Nanobody variants against a bacterial DUF1971 domain-containing protein

An arginine on a strand of the target, a bacterial DUF1971 domain-containing protein, was the landmark of this site: all three CDRs and the framework of the starting nanobody reached it. Every structure and every effect on binding described here was computed, not measured.

Target sequence: MQHGTLPEGLEFQRATDEFTATSVPEGLRRAHRVAPGVWGLLKLHAGTLRFVWEDDPDAPVELAAGDSVVIEPDRRHHVEPGDDARFQIEFHR

Starting nanobody: EVQLVESGGGLVQPGRSLTLSCAASGFTSSIAEMGWYRQAPGKQRELVAAISGFMASYIDSVRGRFTISRDNAKNSIYLQMNSLRPEDTALYYCARSESLNYYFGDFKYWGQGTQVTVSS

Predicted structure:
């Protein structure tokens, strides 16, 4: 259900509003990264989503509704949301 | 010379709305992350909301009530504050990062602040 593990001792910082396939920013569909020292948690509320690490493109993370993926600091990635996807990203430091 | 100029603060009653503006000038790029911090008397400055070139994010106490937005043509960000509460009373600062390739970057540049007071 959760792909990856947030380190213990992090504190929640902020979260996005919920994105849909049509509202997701184009920058999330292209390679990008979170700042060093910051961890993301992408939570898929509905639909499907493929999460891709740019340094491991042959092993994408396939999410179903209720799944999440931990976004490591400074590691380039992008998202490929399905048509019915609804998701949100939390930032922890 | 780089500059961030906030406006739109004021005295409002609980439950009302207010829009803050921050105009950025003198920067060589328009896509760096910008955000709003606030500082209440006797408290540490806290992040409220931030927007990168493609994504907005919020602390829990304001999510659903506040909306950050960006107008790249005007090099400006805005904070729409709805359903204001007395605990939102603070000096609100506009901030901008220097980094272009991250979201949730460190903020390096700061405005002077605009006061928001929520009181009956």
């Amino acid at each position: 259900m959760q792909h990856g593990t947030l380190p213990e001792g992090l504190e929640f910082q902020r979260a996005t509003d919920e994105f849909t396939a049509t509202s997701v920013p184009e920058g999330l569909r292209r390679a990008h990264r979170v700042a060093p020292g910051v961890w993301g948690l992408l939570k898929l509320h509905a639909g499907t989503l493929r999460f891709v690490w740019e340094d491991d493109p042959d092993a994408p993370v396939e999410l179903a509704a209720g799944d999440s993926v931990v976004i490591e600091p400074d590691r380039r990635h992008h998202v490929e949301p399905g048509d019915d996807a609804r998701f949100q990203i939390e930032f922890h430091r | 010379e780089v500059q961030l100029v906030e406006s739109g603060g004021g005295l409002v009653q609980p439950g009302r709305s207010l829009t803050l503006s921050c105009a950025a000038s003198g920067f060589t790029s328009s896509i760096a992350e910008m955000g709003w911090y606030r500082q209440a008397p006797g408290k540490q400055r806290e992040l409220v909301a931030a927007i990168s070139g493609f994504m907005a994010s919020y602390i829990d106490s304001v999510r659903g009530r506040f909306t950050i937005s960006r107008d790249n043509a005007k090099n400006s960000i805005y904070l729409q504050m709805n359903s204001l509460r007395p605990e939102d009373t603070a000096l609100y600062y506009c901030a901008r990062s220097e980094s272009l390739n991250y979201y949730f970057g460190d903020f390096k540049y700061w405005g002077q602040g605009t006061q928001v007071t929520v009181s009956s």

Residues were numbered sequentially along each chain, not by an antibody scheme, making that arginine target R14. Each candidate was built on and compared with the current lead, initially the starting nanobody, and only predicted improvements were carried forward.

F104W, in CDR3, probably left the binder holding the target just as tightly, by prediction. Phenylalanine had rested against target R14, V38 and F91, and tryptophan met the same residues. The larger ring apparently fitted without adding anything useful.

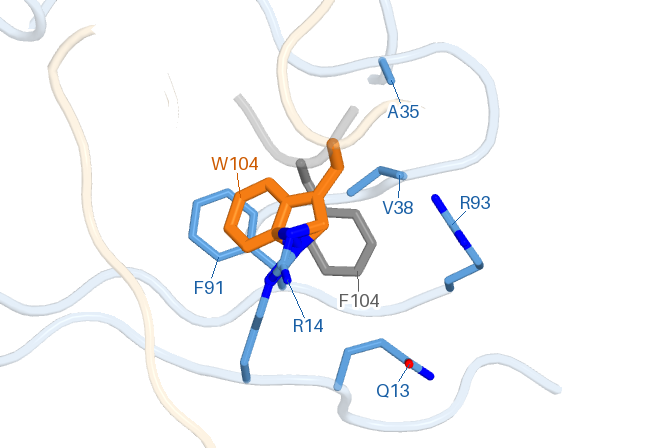
F104W near target R14, V38 and F91, with the old side chain in gray, the new one in orange and target residues in blue. Throughout, dashed lines are the polar contacts of just the one model drawn; some don't hold up in repeat predictions, and the text doesn't count them.

Swapping in M55Q, in CDR2, was predicted to make a weaker binder. Methionine had lain against target T16 and F91, whereas the glutamine candidate could not be placed reliably. The two side chains are similar in length, so the polar amide was the likely problem.

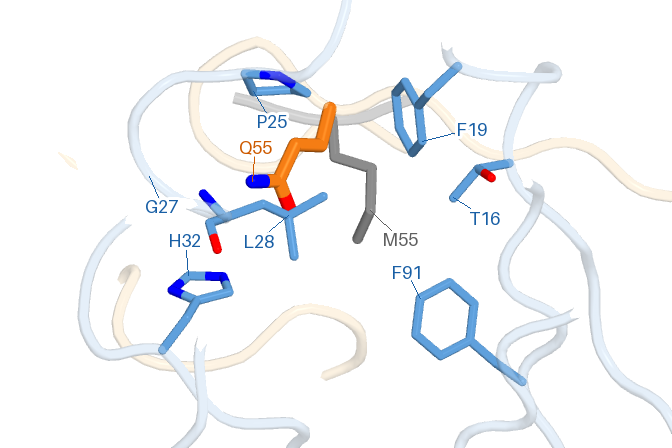
M55Q among target T16, F19, L28 and F91.

As a result of S57F, in CDR2, predicted affinity was lost. Serine had hydrogen-bonded to target R14 while nestling against A15, T16 and F91. No dependable complex emerged with phenylalanine, which lacks the hydroxyl and may have been too bulky.

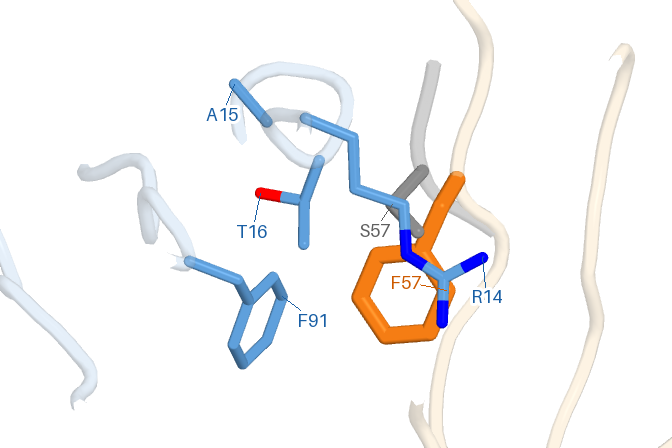
S57F beside target R14, A15, T16 and F91.

With F104T, computed affinity held. Threonine touched target A35 in place of R14, V38 and F91, and binder F54 lost contact with target P25, G27 and L28. The contacts did not explain why this cost nothing, but a ring at 104 appeared dispensable.

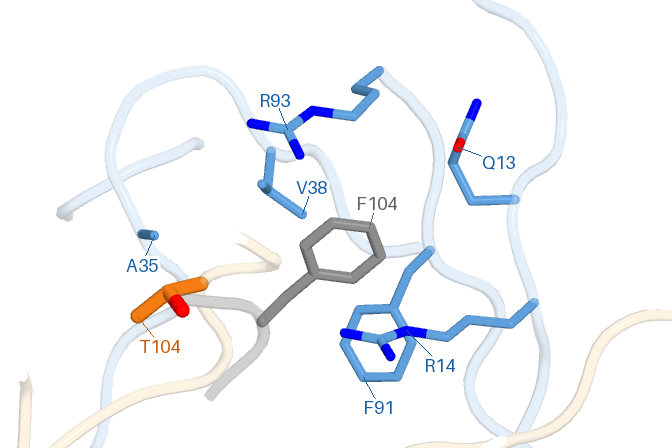
F104T with target R14, A35, V38 and F91.

When A50D in CDR2 and Y103V in CDR3 were engineered in together, the modelled binder became a looser partner. Alanine had only grazed target R14, while tyrosine had leaned on target L28, H32 and V34 and shared a backbone hydrogen bond with A35. The new arrangement was uncertain, and neither the added charge nor the lost ring could be blamed alone.

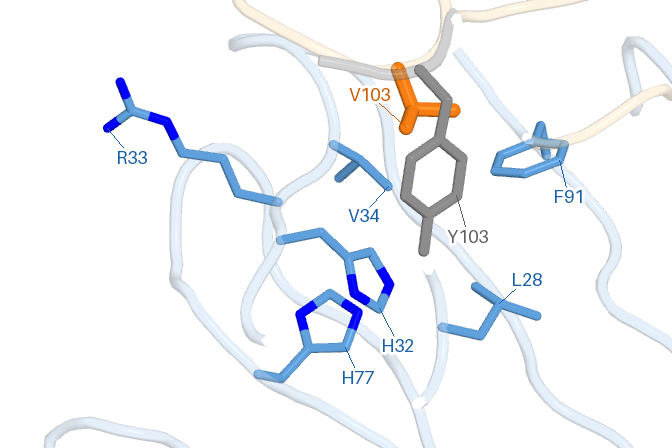
Y103V near target L28, H32 and V34.

Under G105L and F107Q, both in CDR3, predicted binding was worse. Glycine had just brushed target A35, and phenylalanine had made no lasting target contact. The candidate had no trustworthy placement; either change might have disturbed the shape of the loop.

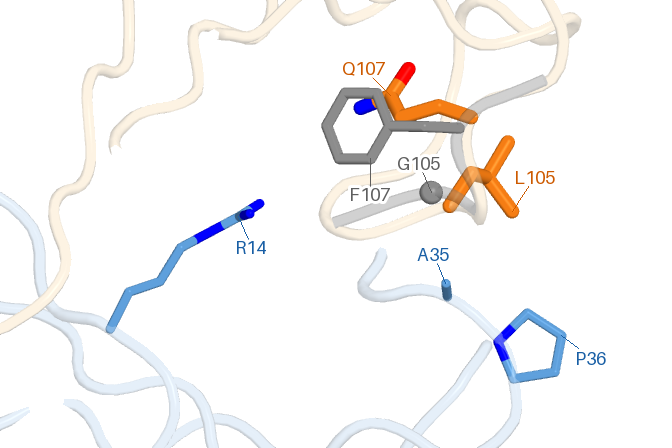
G105L and F107Q with target R14, A35 and P36.

M55N with the CDR3 change D106E probably left the binder gripping less tightly, according to the prediction. Methionine had met target T16 and F91, and aspartate had formed a salt bridge with target R93. The new contacts were unresolved. Glutamate kept the charge while asparagine echoed the polarity of M55Q, making position 55 a plausible but unproven cause.

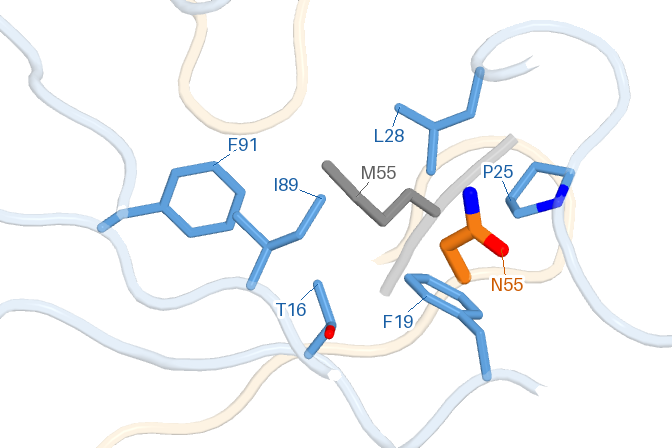
M55N among target T16, F19, L28 and F91.

Swapping in Y103L was expected to give an equally good binder. Leucine gave up tyrosine's contacts with target L28 and H32, but stayed against V34, kept the backbone hydrogen bond with A35 and added another with R33. Main-chain pairing along this target loop may have made up for the missing ring.

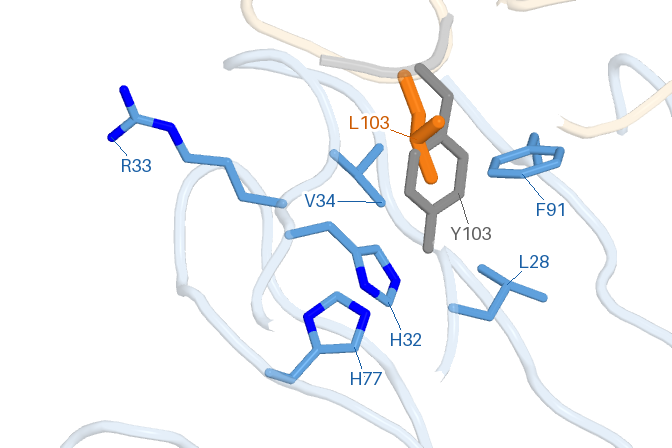
Y103L near target L28, H32, R33 and V34.

As a result of G105L alone, computed affinity toward the target was lost. Glycine had skimmed target A35, and the leucine candidate found no convincing fit. F107Q was therefore not needed for a loss; a branched, nonpolar side chain seemed unwelcome at 105 in this version of CDR3.

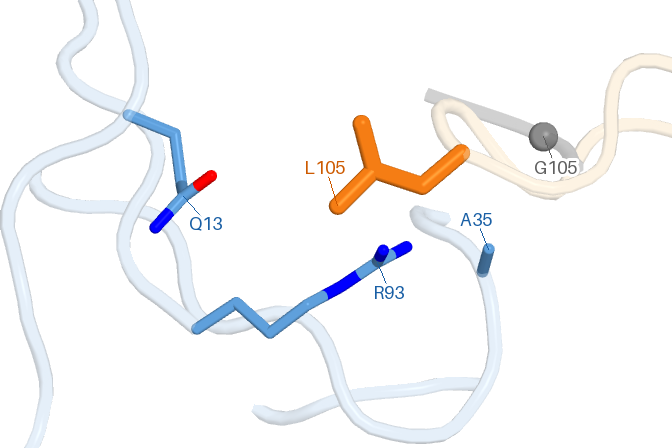
G105L, laid onto the earlier design's pose, with target Q13, A35 and R93.

With Y58L, in CDR2, predicted affinity decreased. Tyrosine had paired its backbone with that of target A15, and the leucine complex was too uncertain to read. Leucine offers the same backbone groups, so the ring may have helped indirectly by keeping this segment in position.

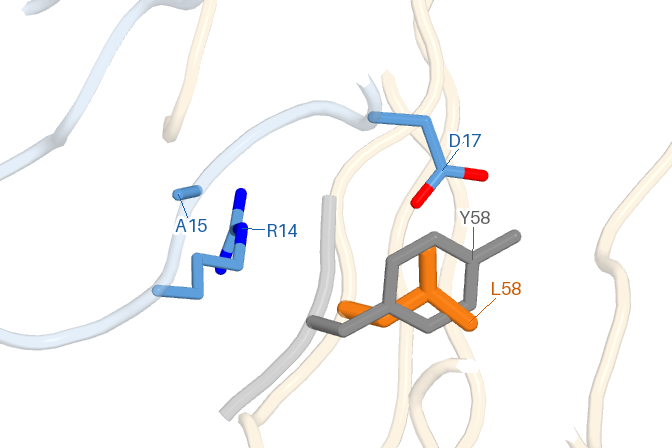
Y58L beside target R14, A15 and D17.

Once M55L and F104G were built in, the binder was predicted to be a tighter partner, and this candidate became the current lead. Leucine kept methionine's contacts with target T16 and F91 and also reached F19 and L28, a largely nonpolar patch suited to its side chain. Glycine traded the ring's contacts for a backbone hydrogen bond to target R93, and binder A50 settled against target R14. Neither change was tested alone, so the credit belonged to the pair.

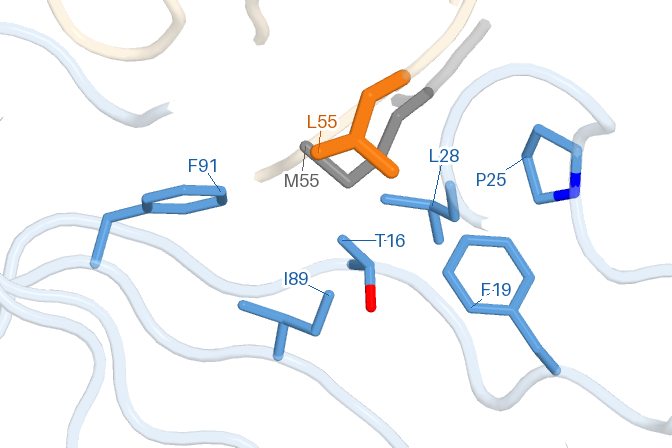
M55L among target T16, F19, L28 and F91.

Under I31G, in CDR1, modelled binding was essentially unaffected, and the change was not kept. Neither residue steadily touched the target. Binder L55 picked up target P25, while binder A50 left target R14 and binder F54 left target P25 and G27, shifts that apparently mattered little overall.

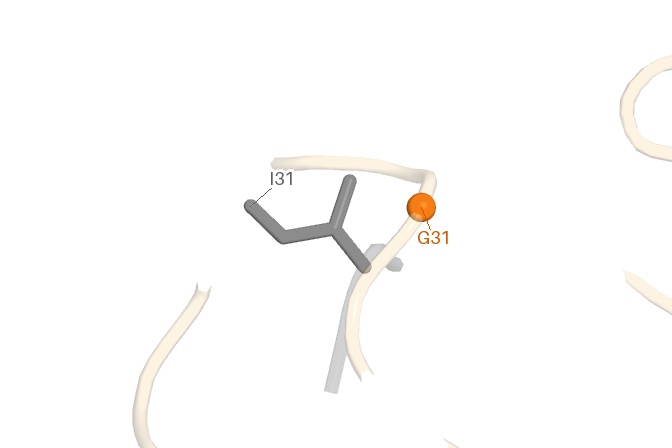
I31G, with no target residue close enough to be drawn.

G53D, in CDR2, probably tightened binding in the model, and it joined the current lead. Neither glycine nor aspartate had a stable target contact, so the interface did not explain the gain. Replacing a flexible glycine might have steadied the loop carrying binder F54 and L55.

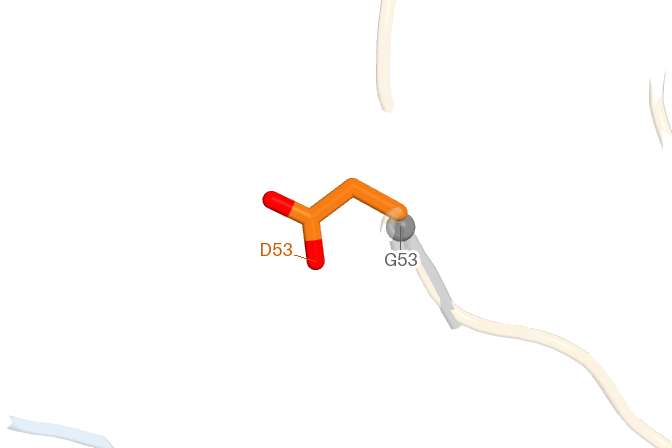
G53D, with no target residue near enough to appear.

Swapping in G105E gave a stronger predicted binder, which became the current lead. Glycine had only fleetingly met target A35 and R93, whereas glutamate lay along target R14 and formed a salt bridge with it. Charge pairing plausibly supplied what leucine could not, although leucine had been tried while binder F104 was still present.

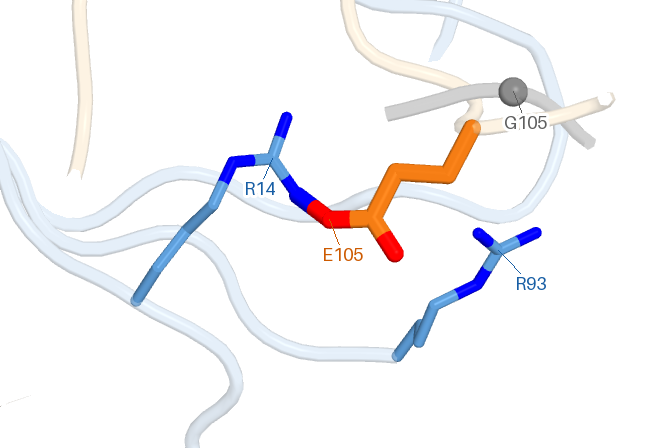
G105E with target R14 and R93, the old binder laid onto the new pose.

As a result of S57R, a great deal of predicted affinity was lost. Serine had hydrogen-bonded to target R14 and sat close to A15 and F91; the arginine candidate could not be positioned with confidence. As with phenylalanine, crowding was a likely cause, perhaps compounded by repulsion from target R14.

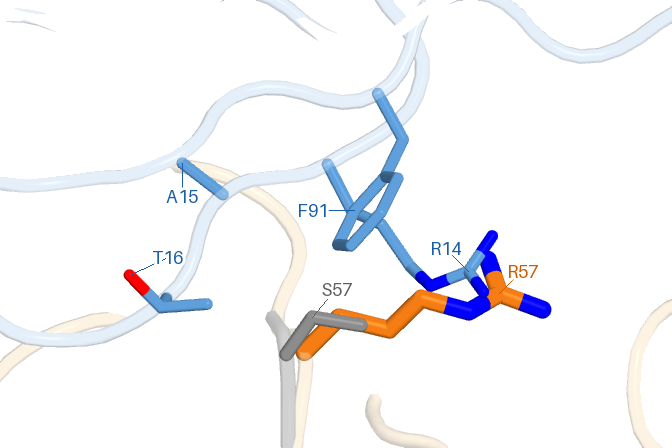
S57R, laid onto the earlier design's pose, with target R14, A15, T16 and F91.

With F54W, in CDR2, computed affinity decreased. Tryptophan covered target P25, G27, L28 and H32 just as phenylalanine had, but the backbone hydrogen bond from binder G104 to target R93 disappeared. Accommodating the larger ring may have nudged the binder enough to disturb CDR3.

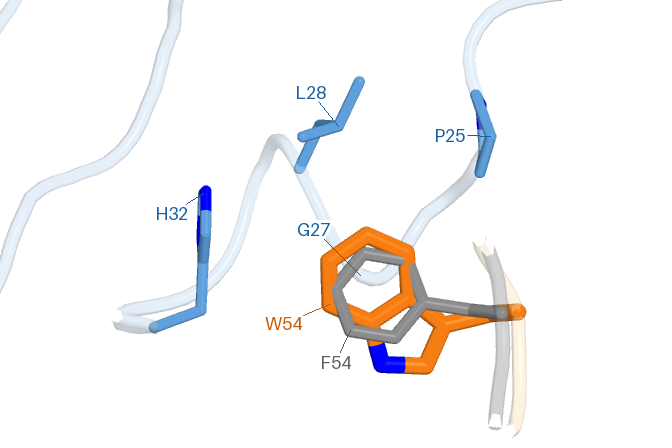
F54W against target P25, G27, L28 and H32.

When Y102L was engineered into CDR3, the binder was predicted to be a far looser partner. Tyrosine had stretched along target R33, V34 and A35 and paired its backbone with A35. Leucine retained only the R33 contact, suggesting that the broad ring helped hold the two loops together.

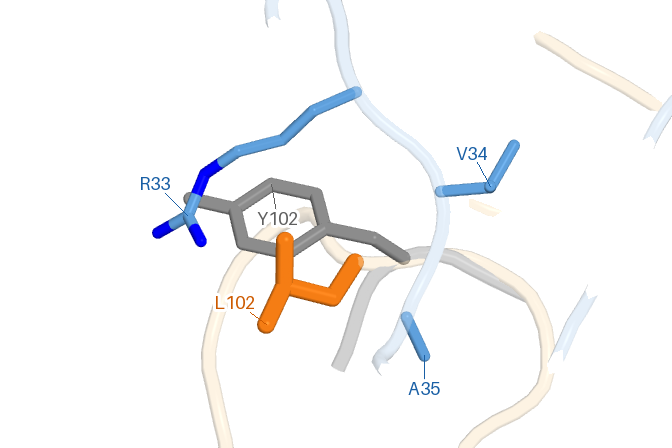
Y102L beside target R33, V34 and A35.

Under F54S, expected binding was worse. Phenylalanine had spanned target P25, G27, L28 and H32, whereas serine scarcely reached P25 and E26. Binder L55 gained a contact with target P25, but this apparently could not replace the surface the ring had covered.

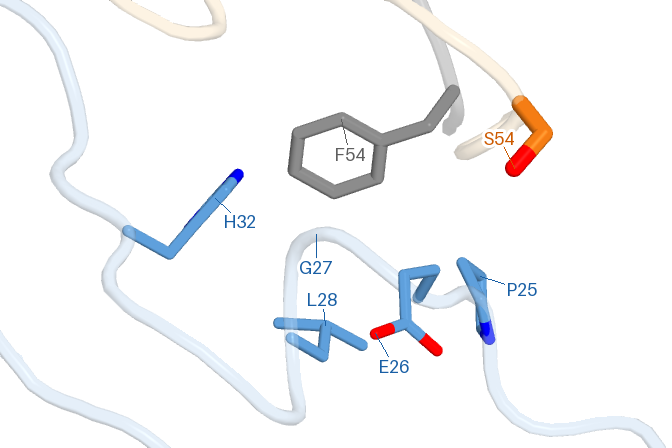
F54S with target P25, E26, G27, L28 and H32.

Y58R together with E105V probably left the binder holding the target far less tightly, as computed. Tyrosine had made the backbone pairing with target A15, and glutamate the salt bridge with target R14; no reliable arrangement replaced them. Adding positive charge and removing negative charge near that arginine could both have hurt, but their effects were not separated.

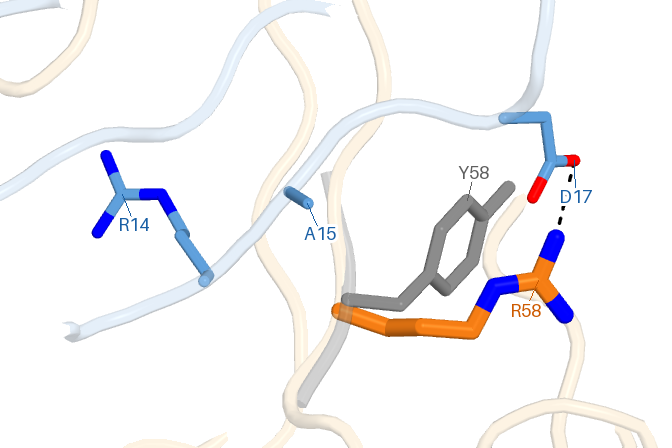
Y58R beside target R14, A15 and D17.

The best design overall carried M55L, F104G, G53D and G105E. It was predicted to bind far better than the starting nanobody, with moderate confidence in its modelled interface.

Final sequence: EVQLVESGGGLVQPGRSLTLSCAASGFTSSIAEMGWYRQAPGKQRELVAAISDFLASYIDSVRGRFTISRDNAKNSIYLQMNSLRPEDTALYYCARSESLNYYGEDFKYWGQGTQVTVSS

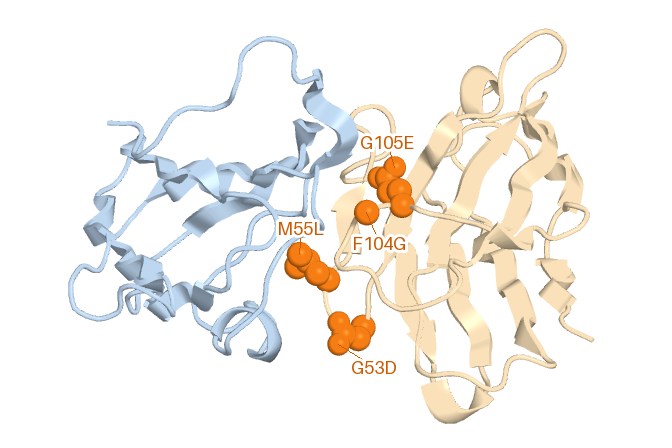
The whole final complex, with the target in pale blue, the binder in pale orange and the side chains that differ from the start as orange spheres.

The predictions favored a binder that surrounded target R14, with an acidic side chain at binder position 105, a small hydrogen-bonding serine at 57, and binder L47 and A50 alongside. They favored leucine at 55 for the nonpolar patch of target F19, L28 and F91, in combination with glycine at 104, whose backbone reached target R93. Among the aromatic positions, they preferred phenylalanine at 54 over target P25, G27, L28 and H32, tyrosine at 102 along target R33 to A35, and tyrosine at 58, where the backbone paired with target A15. Aspartate at 53 helped without a steady contact, while glycine at 31 and, in the starting nanobody, leucine at 103 were tolerated.

The predictions argued against polar amides at binder position 55, bulky or positive side chains at 57, branched nonpolar ones at 105, either a larger ring or a small polar residue at 54, and giving up the tyrosine at 58 or 102.